Client: The target is a STAS domain-containing protein from unclassified Armatimonadota. Its site combines a strand edge, greasy side chains and scattered charges. How can a 66-residue minibinder satisfy all three?

Target: MSRQGDSCFEIRLRNAEGIPIVQVVGNMTRAALKTVRLILERLASAGHYHVVLNIERVHNINWKLLTGLAGAVRSIRQHYGVVDLVPSRENVQELLQADRIGRLFRISLSERHAISRIKKLPRPPDKVSDTSARLK

Starting binder: MTEEELIAALVDRFASSADEDVELVIRVYGDDPDDPWFEFEADNRVITFRKKNGQLVILAPRRRPQ

Modelled complex:
């Protein structure tokens, strides 16, 4: 009767050194992906274009489902951002061999490494401070 | 209010915060994929929702132990 393991998932949204971390735990279902997509869209709308997607605790990954994030990820990349994907040990080799996933995500072997790599990226231009037009 | 609208509002609030101690937890359960249970956890507060006839119904709020 209980089917909680098949349909149950958890998403933890954390901040680490100014970098949003979206962590998924459990099964990466269509519902989980829809929620992650919405989160990425809202983060991008708030100006967060450097995001870690941590799936270290996801048991089985249907790689086709991850391509459902393509629109949100491409939107972030159009703002010179990155979504840094952190897989589990058991999934890392399969993920590294999936061409389409590697084209969408940067892949880091740990959350700490992803954070470190993001901190070394150039900051996006500050849109709010463009006041040079008042010299007319 | 839809579950998507509630999630968006909570994420927007998270995104405007610089506080590293803030964590948003979203849990989804259920036997029926068209009628899941939602739990939202922040600041040791847990609010559980169930979708009924396309609308969210608040279940009794729960306080996280410890």
């Amino acid at each position: 009767m209980s089917r909680q393991g098949d349909s149950c998932f958890e998403i933890r949204l954390r901040n680490a050194e100014g970098i949003p971390i979206v962590q998924v735990v459990g099964n990466m279902t269509r519902a989980a992906l829809k929620t992650v997509r919405l989160i990425l869209e809202r983060l991008a709308s708030a100006g967060h274009y450097h995001v870690v997607l941590n799936i270290e605790r996801v048991h089985n990954i249907n790689w086709k489902l991850l391509t459902g994030l393509a629109g949100a990820v491409r939107s972030i990349r159009q703002h010179y951002g990155v979504v840094d994907l952190v897989p589990s040990r058991e999934n890392v080799q399969e993920l590294l061999q999936a061409d389409r996933i590697g084209r969408l995500f940067r892949i880091s072997l740990s959350e700490r490494h992803a954070i470190s790599r993001i901190k070394k990226l150039p900051r996006p231009p500050d849109k709010v401070s463009d006041t040079s037009a008042r010299l007319k | 209010m839809t579950e998507e609208e509630l999630i968006a509002a909570l994420v927007d609030r998270f995104a405007s915060s610089a506080d590293e101690d803030v964590e948003l937890v979203i849990r989804v359960y259920g036997d029926d994929p068209d009628d899941p249970w939602f739990e939202f956890e922040a600041d040791n507060r847990v609010i559980t929702f169930r979708k009924k006839n396309g609308q969210l119904v608040i279940l009794a709020p729960r306080r996280r132990p410890q």

Consultant: The starting design pairs its first strand with that edge and lays its first helix against the hydrophobic side chains. All structures and binding outcomes here are computed, not measured. Residues belong to the binder unless we call them the target's, and each mutant is made from and compared with the running best.

Client: Loop residue Ser17 only grazes target Asn15. By your best estimate, does S17K strengthen, weaken or preserve binding?

Consultant: Preserves it, by this estimate. Lysine also just brushes target Asn15, apparently adding little. The starting design remains the running best.

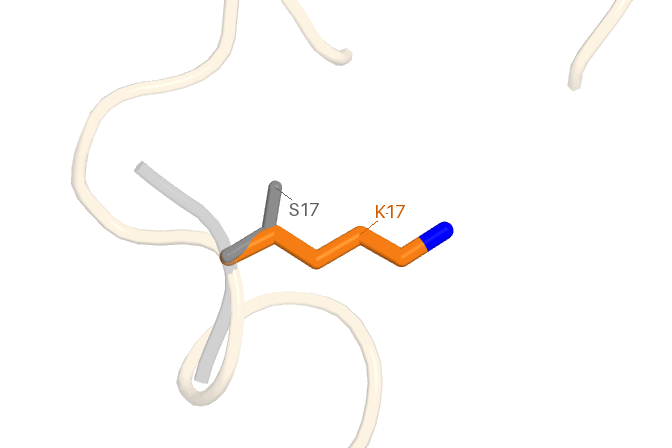
S17K, with no target residue near enough to draw; close-ups show old side chains gray, new ones orange and target residues blue. The close-ups each come from a single predicted structure, whose polar contacts are dashed; the text follows the consensus of the predictions, so the two can differ.

Client: In the first helix, Ile7 touches target Leu38, while Val11 nestles among target Leu13, Ile39, Arg42 and Leu43. Is I7L with V11L predicted to strengthen or weaken binding?

Consultant: Predicted to weaken it. No reliable bound arrangement emerges, so contacts cannot explain the loss. Leucine's different branching may fit poorly at either position.

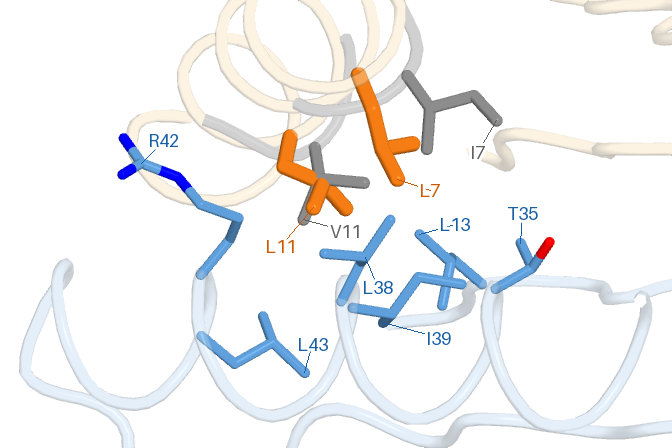
I7L and V11L with target Leu13, Leu38, Ile39, Arg42 and Leu43.

Client: Trp37, in the second strand, has no lasting target contact. Does W37I make the binder less effective?

Consultant: No, it is predicted to be more effective, and becomes the running best. Isoleucine makes no lasting contact either, so the interface offers no explanation.

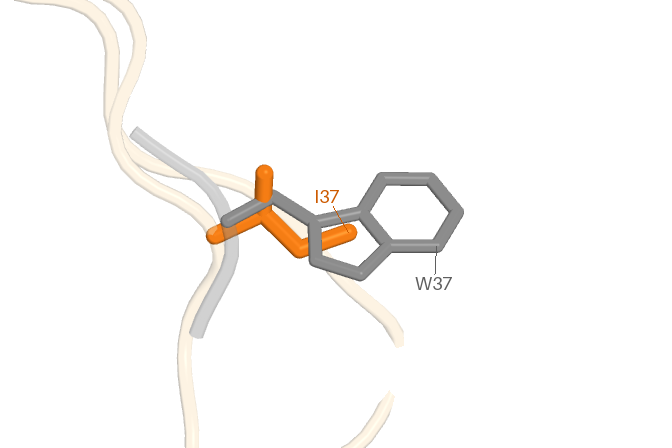
W37I, with no target residue near enough to draw.

Client: Helix residue Glu4 touches target Leu38 and forms a salt bridge with target Lys34. Loop residue Glu20 touches target Asn15 and hydrogen-bonds to the backbone of target Glu17. Is E4R with E20P likely to harm binding?

Consultant: No, likely beneficial, and both carry forward. Arg4 stays against target Leu38 and bridges to target Glu41, while Pro20 skims target Asn15. The new charge pairing may help, or proline may stiffen the loop; this mutant cannot separate them.

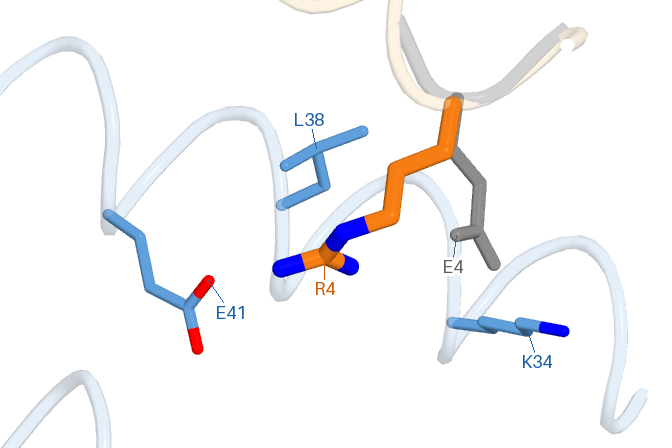
E4R with target Lys34, Leu38 and Glu41.

Client: On the first strand, Arg27 forms a salt bridge with target Glu10, and Val28 meets target Phe9 through packing and backbone pairing. What is your estimate for R27V with V28L?

Consultant: Weaker binding, by this estimate. Leu28 keeps both interactions. Val27 still touches target Glu10 but cannot complement its charge, a plausible cost.

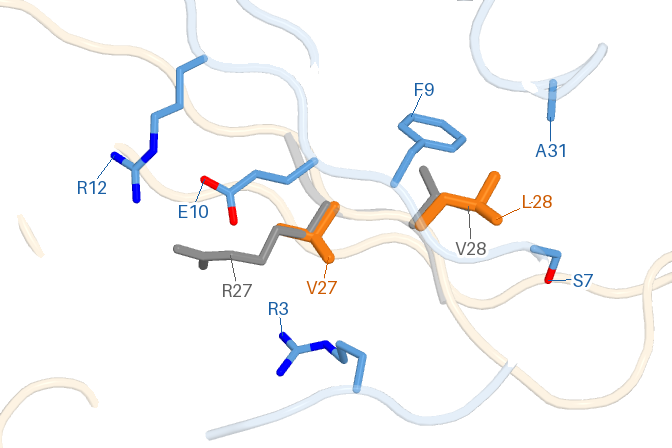
R27V and V28L with target Phe9, Glu10 and Arg12.

Client: Val11 sits in the hydrophobic patch around target Ile39, and Pro20 hardly reaches target Asn15. Is V11W with P20Y predicted to strengthen or weaken binding?

Consultant: Predicted to weaken it greatly. The binder cannot be placed with confidence, leaving its contacts unknown. Tryptophan may overfill valine's space, though replacing proline could also matter.

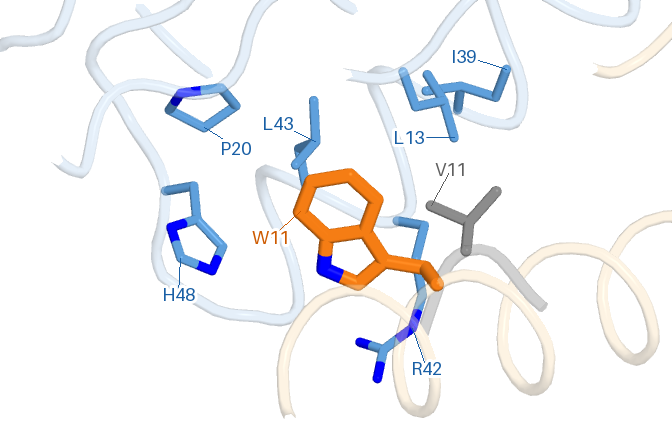
V11W with target Leu13, Ile39, Arg42 and Leu43.

Client: Helix residue Phe14 rests on target Leu13, Arg14 and Leu43. Loop residue Glu23 bridges to target Arg12 and touches target Arg14. Does F14M with E23L make the binder less effective?

Consultant: Yes, less effective in the prediction. Met14 trades target Leu43 for target Pro20, Leu23 touches both arginines without a salt bridge, and Ala15 loses its backbone hydrogen bond to target His48. Flexible methionine may seat the helix less well than a ring, but neither mutation is isolated.

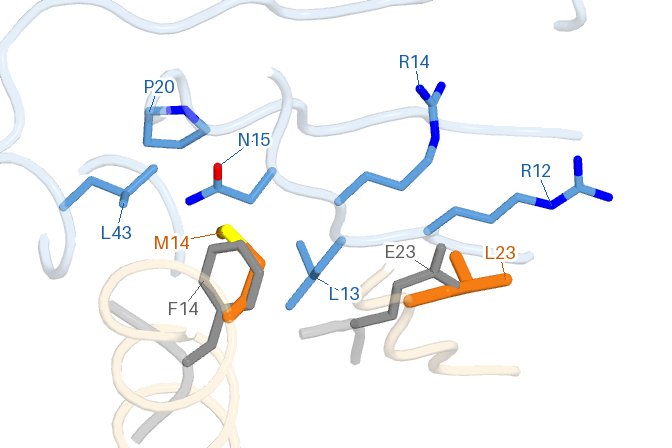
F14M and E23L with target Arg12, Leu13, Arg14, Pro20 and Leu43.

Client: Arg4 touches target Leu38 and pairs with target Glu41, while Arg27 pairs with target Glu10. Is R4F with R27N likely to be harmful?

Consultant: Yes, binding is expected to suffer. Phe4 lies against target Lys34 and Leu38, and Asn27 against target Glu10. Both salt bridges vanish, and neutral packing apparently fails to compensate.

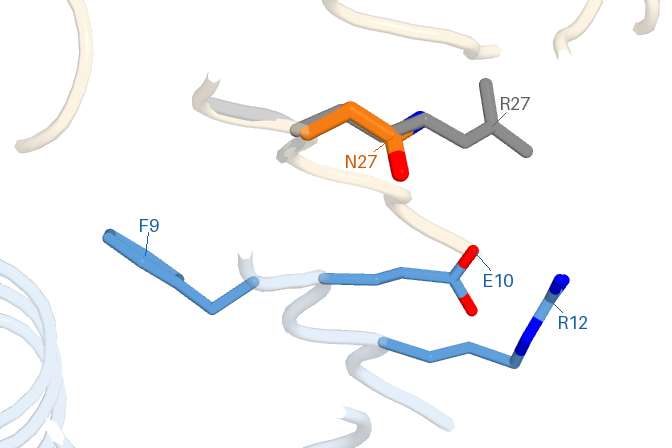
R27N with target Phe9, Glu10 and Arg12.

Client: Loop residue Val22 brushes target Leu13, Arg14 and Asn15, and strand residue Val25 contacts target Glu10 and Arg12. Would you estimate that V22A with V25T strengthens, weakens or preserves binding?

Consultant: Strengthens, by this estimate, giving a new running best. Ala22 remains peripheral, and Thr25 touches target Glu10. Target Arg12 loses its salt bridge with Glu23, but also its unfavorable closeness to Arg27. Threonine may suit this charged surface because it keeps valine's strand-friendly branching while adding polarity, although alanine could contribute.

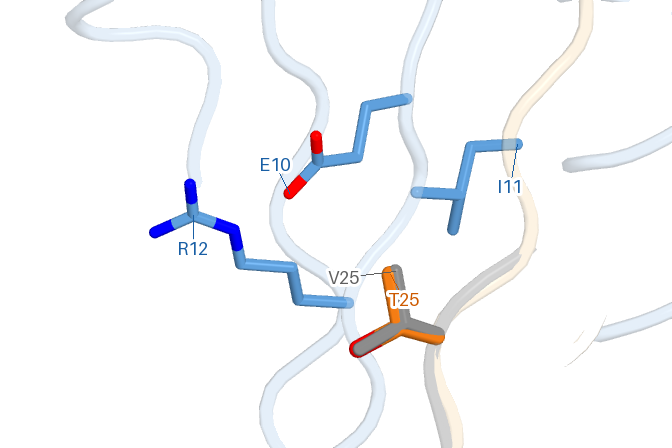
V25T with target Glu10, Ile11 and Arg12.

Client: Gln55 and Ile58, in the fourth strand, make no persistent target contact. Is Q55R with I58K predicted to strengthen or weaken binding?

Consultant: Predicted to strengthen it, so both join the running best. Neither new residue steadily engages the target. Phe14 gains contact with target Asn15 and Ala8 loses target Leu38, which leaves the improvement largely unexplained.

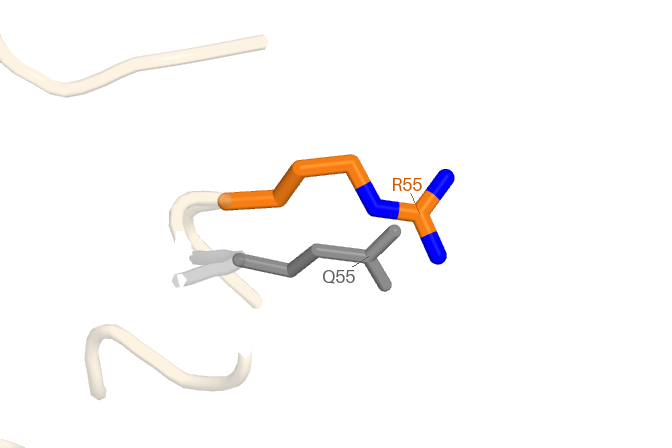
Q55R, with no target residue near enough to draw.

Client: Tyr29, on the first strand, grazes target Cys8, while loop residue Asn44 has no regular partner on the target. Does Y29F with N44G make the binder less effective?

Consultant: No, about equally effective as modelled, so the running best stands. Phe29 settles against target Cys8 and Gly44 stays uninvolved. The tyrosine hydroxyl seems dispensable.

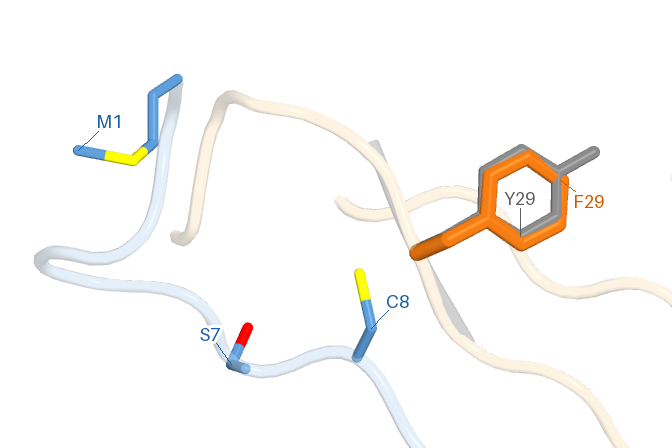
Y29F with target Met1, Ser7 and Cys8.

Client: Phe14 now contacts target Leu13, Arg14, Asn15 and Leu43, and Arg27 still bridges to target Glu10. Is F14Y with R27F likely to be harmful?

Consultant: Yes, harmful by this prediction. Tyr14 hydrogen-bonds to the backbone of target Arg14 and Asn15, while Phe27 touches target Glu10 without pairing charges. The new bonds may not repay the lost salt bridge and the cost of taking a hydroxyl out of water.

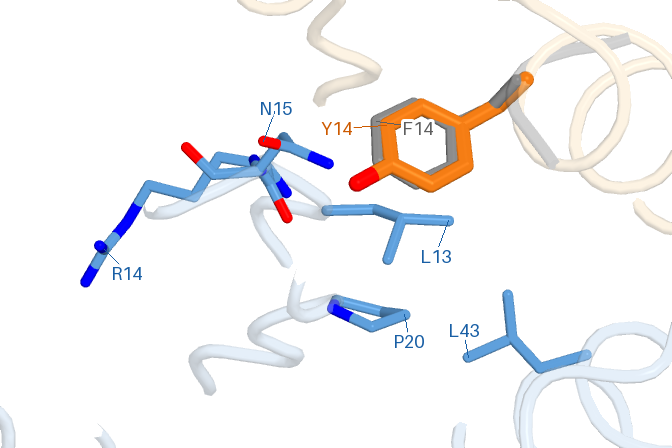
F14Y with target Leu13, Arg14, Asn15 and Leu43.

Client: The backbone of helix residue Ala15 hydrogen-bonds to target His48, and Tyr29 skims target Cys8. What is your estimate for A15L with Y29D?

Consultant: Much weaker binding, by this estimate. Leu15 presses on target Leu43 and His48 without that hydrogen bond, and Asp29 finds no stable contact. Val11 loses target Leu13 and Phe14 loses target Leu43, suggesting that added bulk displaces the helix, though aspartate may share the blame.

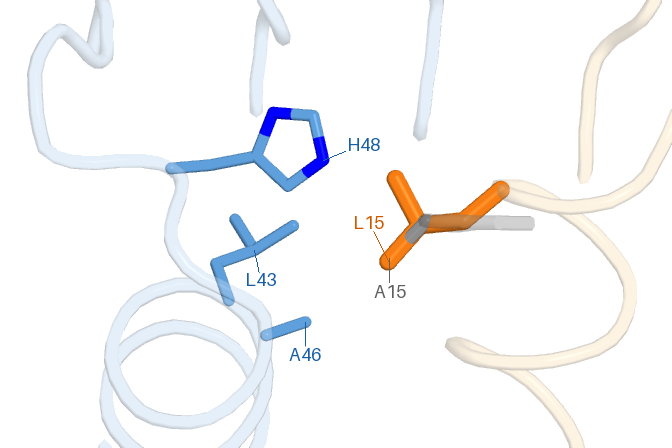
A15L with target Leu43, Ala46 and His48.

Client: Ala15 has that bond to target His48, and Glu23 leans on target Arg14. Is A15V with E23K predicted to strengthen or weaken binding?

Consultant: Predicted to weaken it greatly. Val15 touches target His48 but loses the hydrogen bond, and Phe14 again leaves target Leu43. Lys23 scarcely reaches target Leu13 and Arg14. Crowding at position 15 would fit both substitutions there, and the target's arginines may also repel lysine.

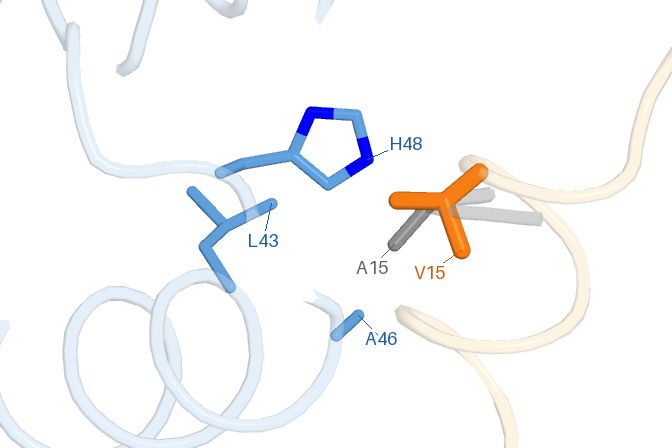
A15V with target Leu43, Ala46 and His48.

Client: Val11 and Phe14 both reach target Leu13 and Leu43 in the hydrophobic patch. Does V11Q with F14W make the binder less effective?

Consultant: Yes, far less effective as computed. Gln11 hydrogen-bonds to the backbone of target Ile39, and Trp14 to that of target Leu13. However, neither touches target Leu43, and Ala15 loses its bond to target His48. New hydrogen bonds seem a poor exchange for a close nonpolar fit.

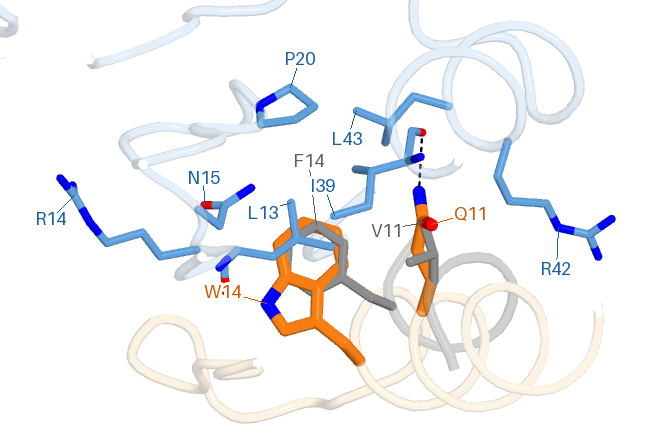
V11Q and F14W with target Leu13, Pro20, Ile39, Arg42 and Leu43.

Client: Helix residue Ala8 sits against target Arg42, while strand residue Leu24 packs and backbone-pairs with target Leu13. Is A8L with L24M likely to be harmful?

Consultant: Yes, predicted binding falls sharply. Both new residues keep those contacts, and Ala22 gains a backbone bond to target Asn15, but Ile7 loses target Leu38. Leu8 may shift the helix, although the contacts hardly explain so large a drop.

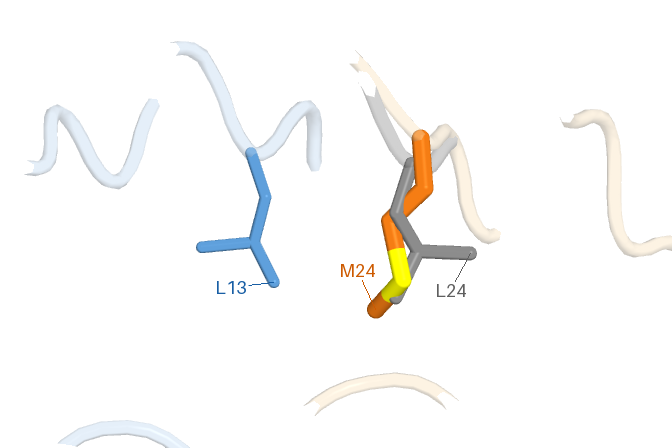
L24M with target Leu13.

Client: Neither Leu6, in the first helix, nor loop residue Asn44 consistently meets the target. Would you estimate that L6R with N44G strengthens, weakens or preserves binding?

Consultant: Preserves it, by this estimate, and the running best is unchanged. Arg6 and Gly44 also lack steady contacts, which probably explains the tolerance.

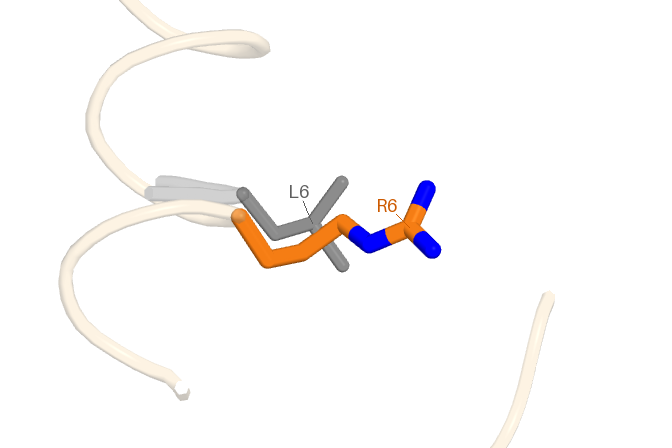
L6R, with no target residue near enough to draw.

Client: Ala8 rests on target Arg42, and Val11 on target Leu13, Ile39, Arg42 and Leu43. Is A8G with V11L predicted to strengthen or weaken binding?

Consultant: Predicted to weaken it greatly. Gly8 only grazes target Arg42, and neither Leu11 nor Phe14 reaches target Leu43. Glycine removes a packing methyl group and may loosen the helix, while leucine may again be the wrong shape.

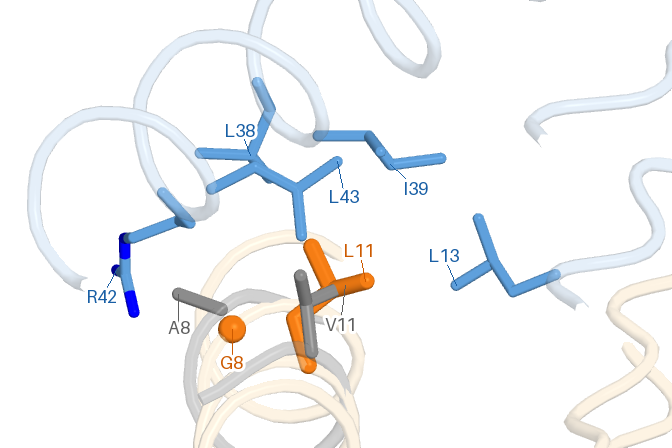
A8G and V11L with target Leu13, Leu38, Ile39, Arg42 and Leu43.

Client: Which design is best overall?

Consultant: The one carrying E4R, E20P, V22A, V25T, W37I, Q55R and I58K. It is predicted to bind far better than the start, with a confidently modelled interface.

Final binder: MTERELIAALVDRFASSADPDAELTIRVYGDDPDDPIFEFEADNRVITFRKKNGRLVKLAPRRRPQ

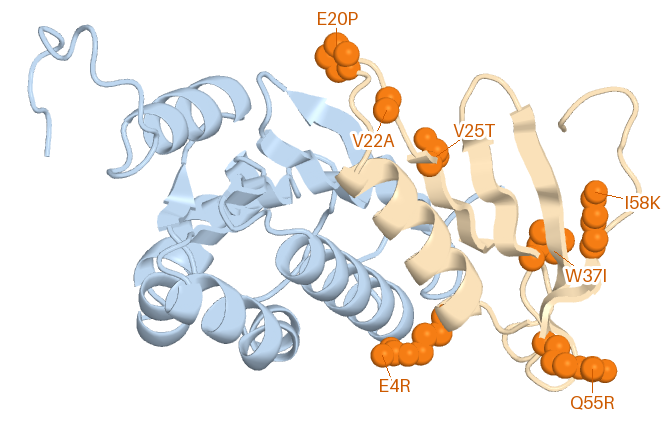
The final complex, with the target pale blue, the binder pale orange and side chains that differ from the start as orange spheres.

Client: What does this target want from a binder?

Consultant: The predictions favor a paired strand beside a closely fitted helix. Leu24, Ile26 and Val28 make backbone bonds to target Leu13, Ile11 and Phe9, respectively. Polar Thr25 and positive Arg27 face target Glu10.

On the helix, they favor compact, nonpolar Val11 and aromatic Phe14 over target Leu13 and Leu43, with alanine at positions 8 and 15. Asp12 supplies a negative partner for target Arg42. Arg4 and Ile7 cover target Leu38, though Arg4's bridge to target Glu41 is absent from the final model. Positions outside the interface can also bring predicted gains.

The predictions argue against larger or polar residues at 11, replacing Phe14, extra bulk at 8 or 15, glycine at 8, and removing the charge at 27. Each warning rests on paired mutations, so individual blame remains an inference. Together, they favor preserving the snug hydrophobic fit over adding hydrogen bonds at its expense.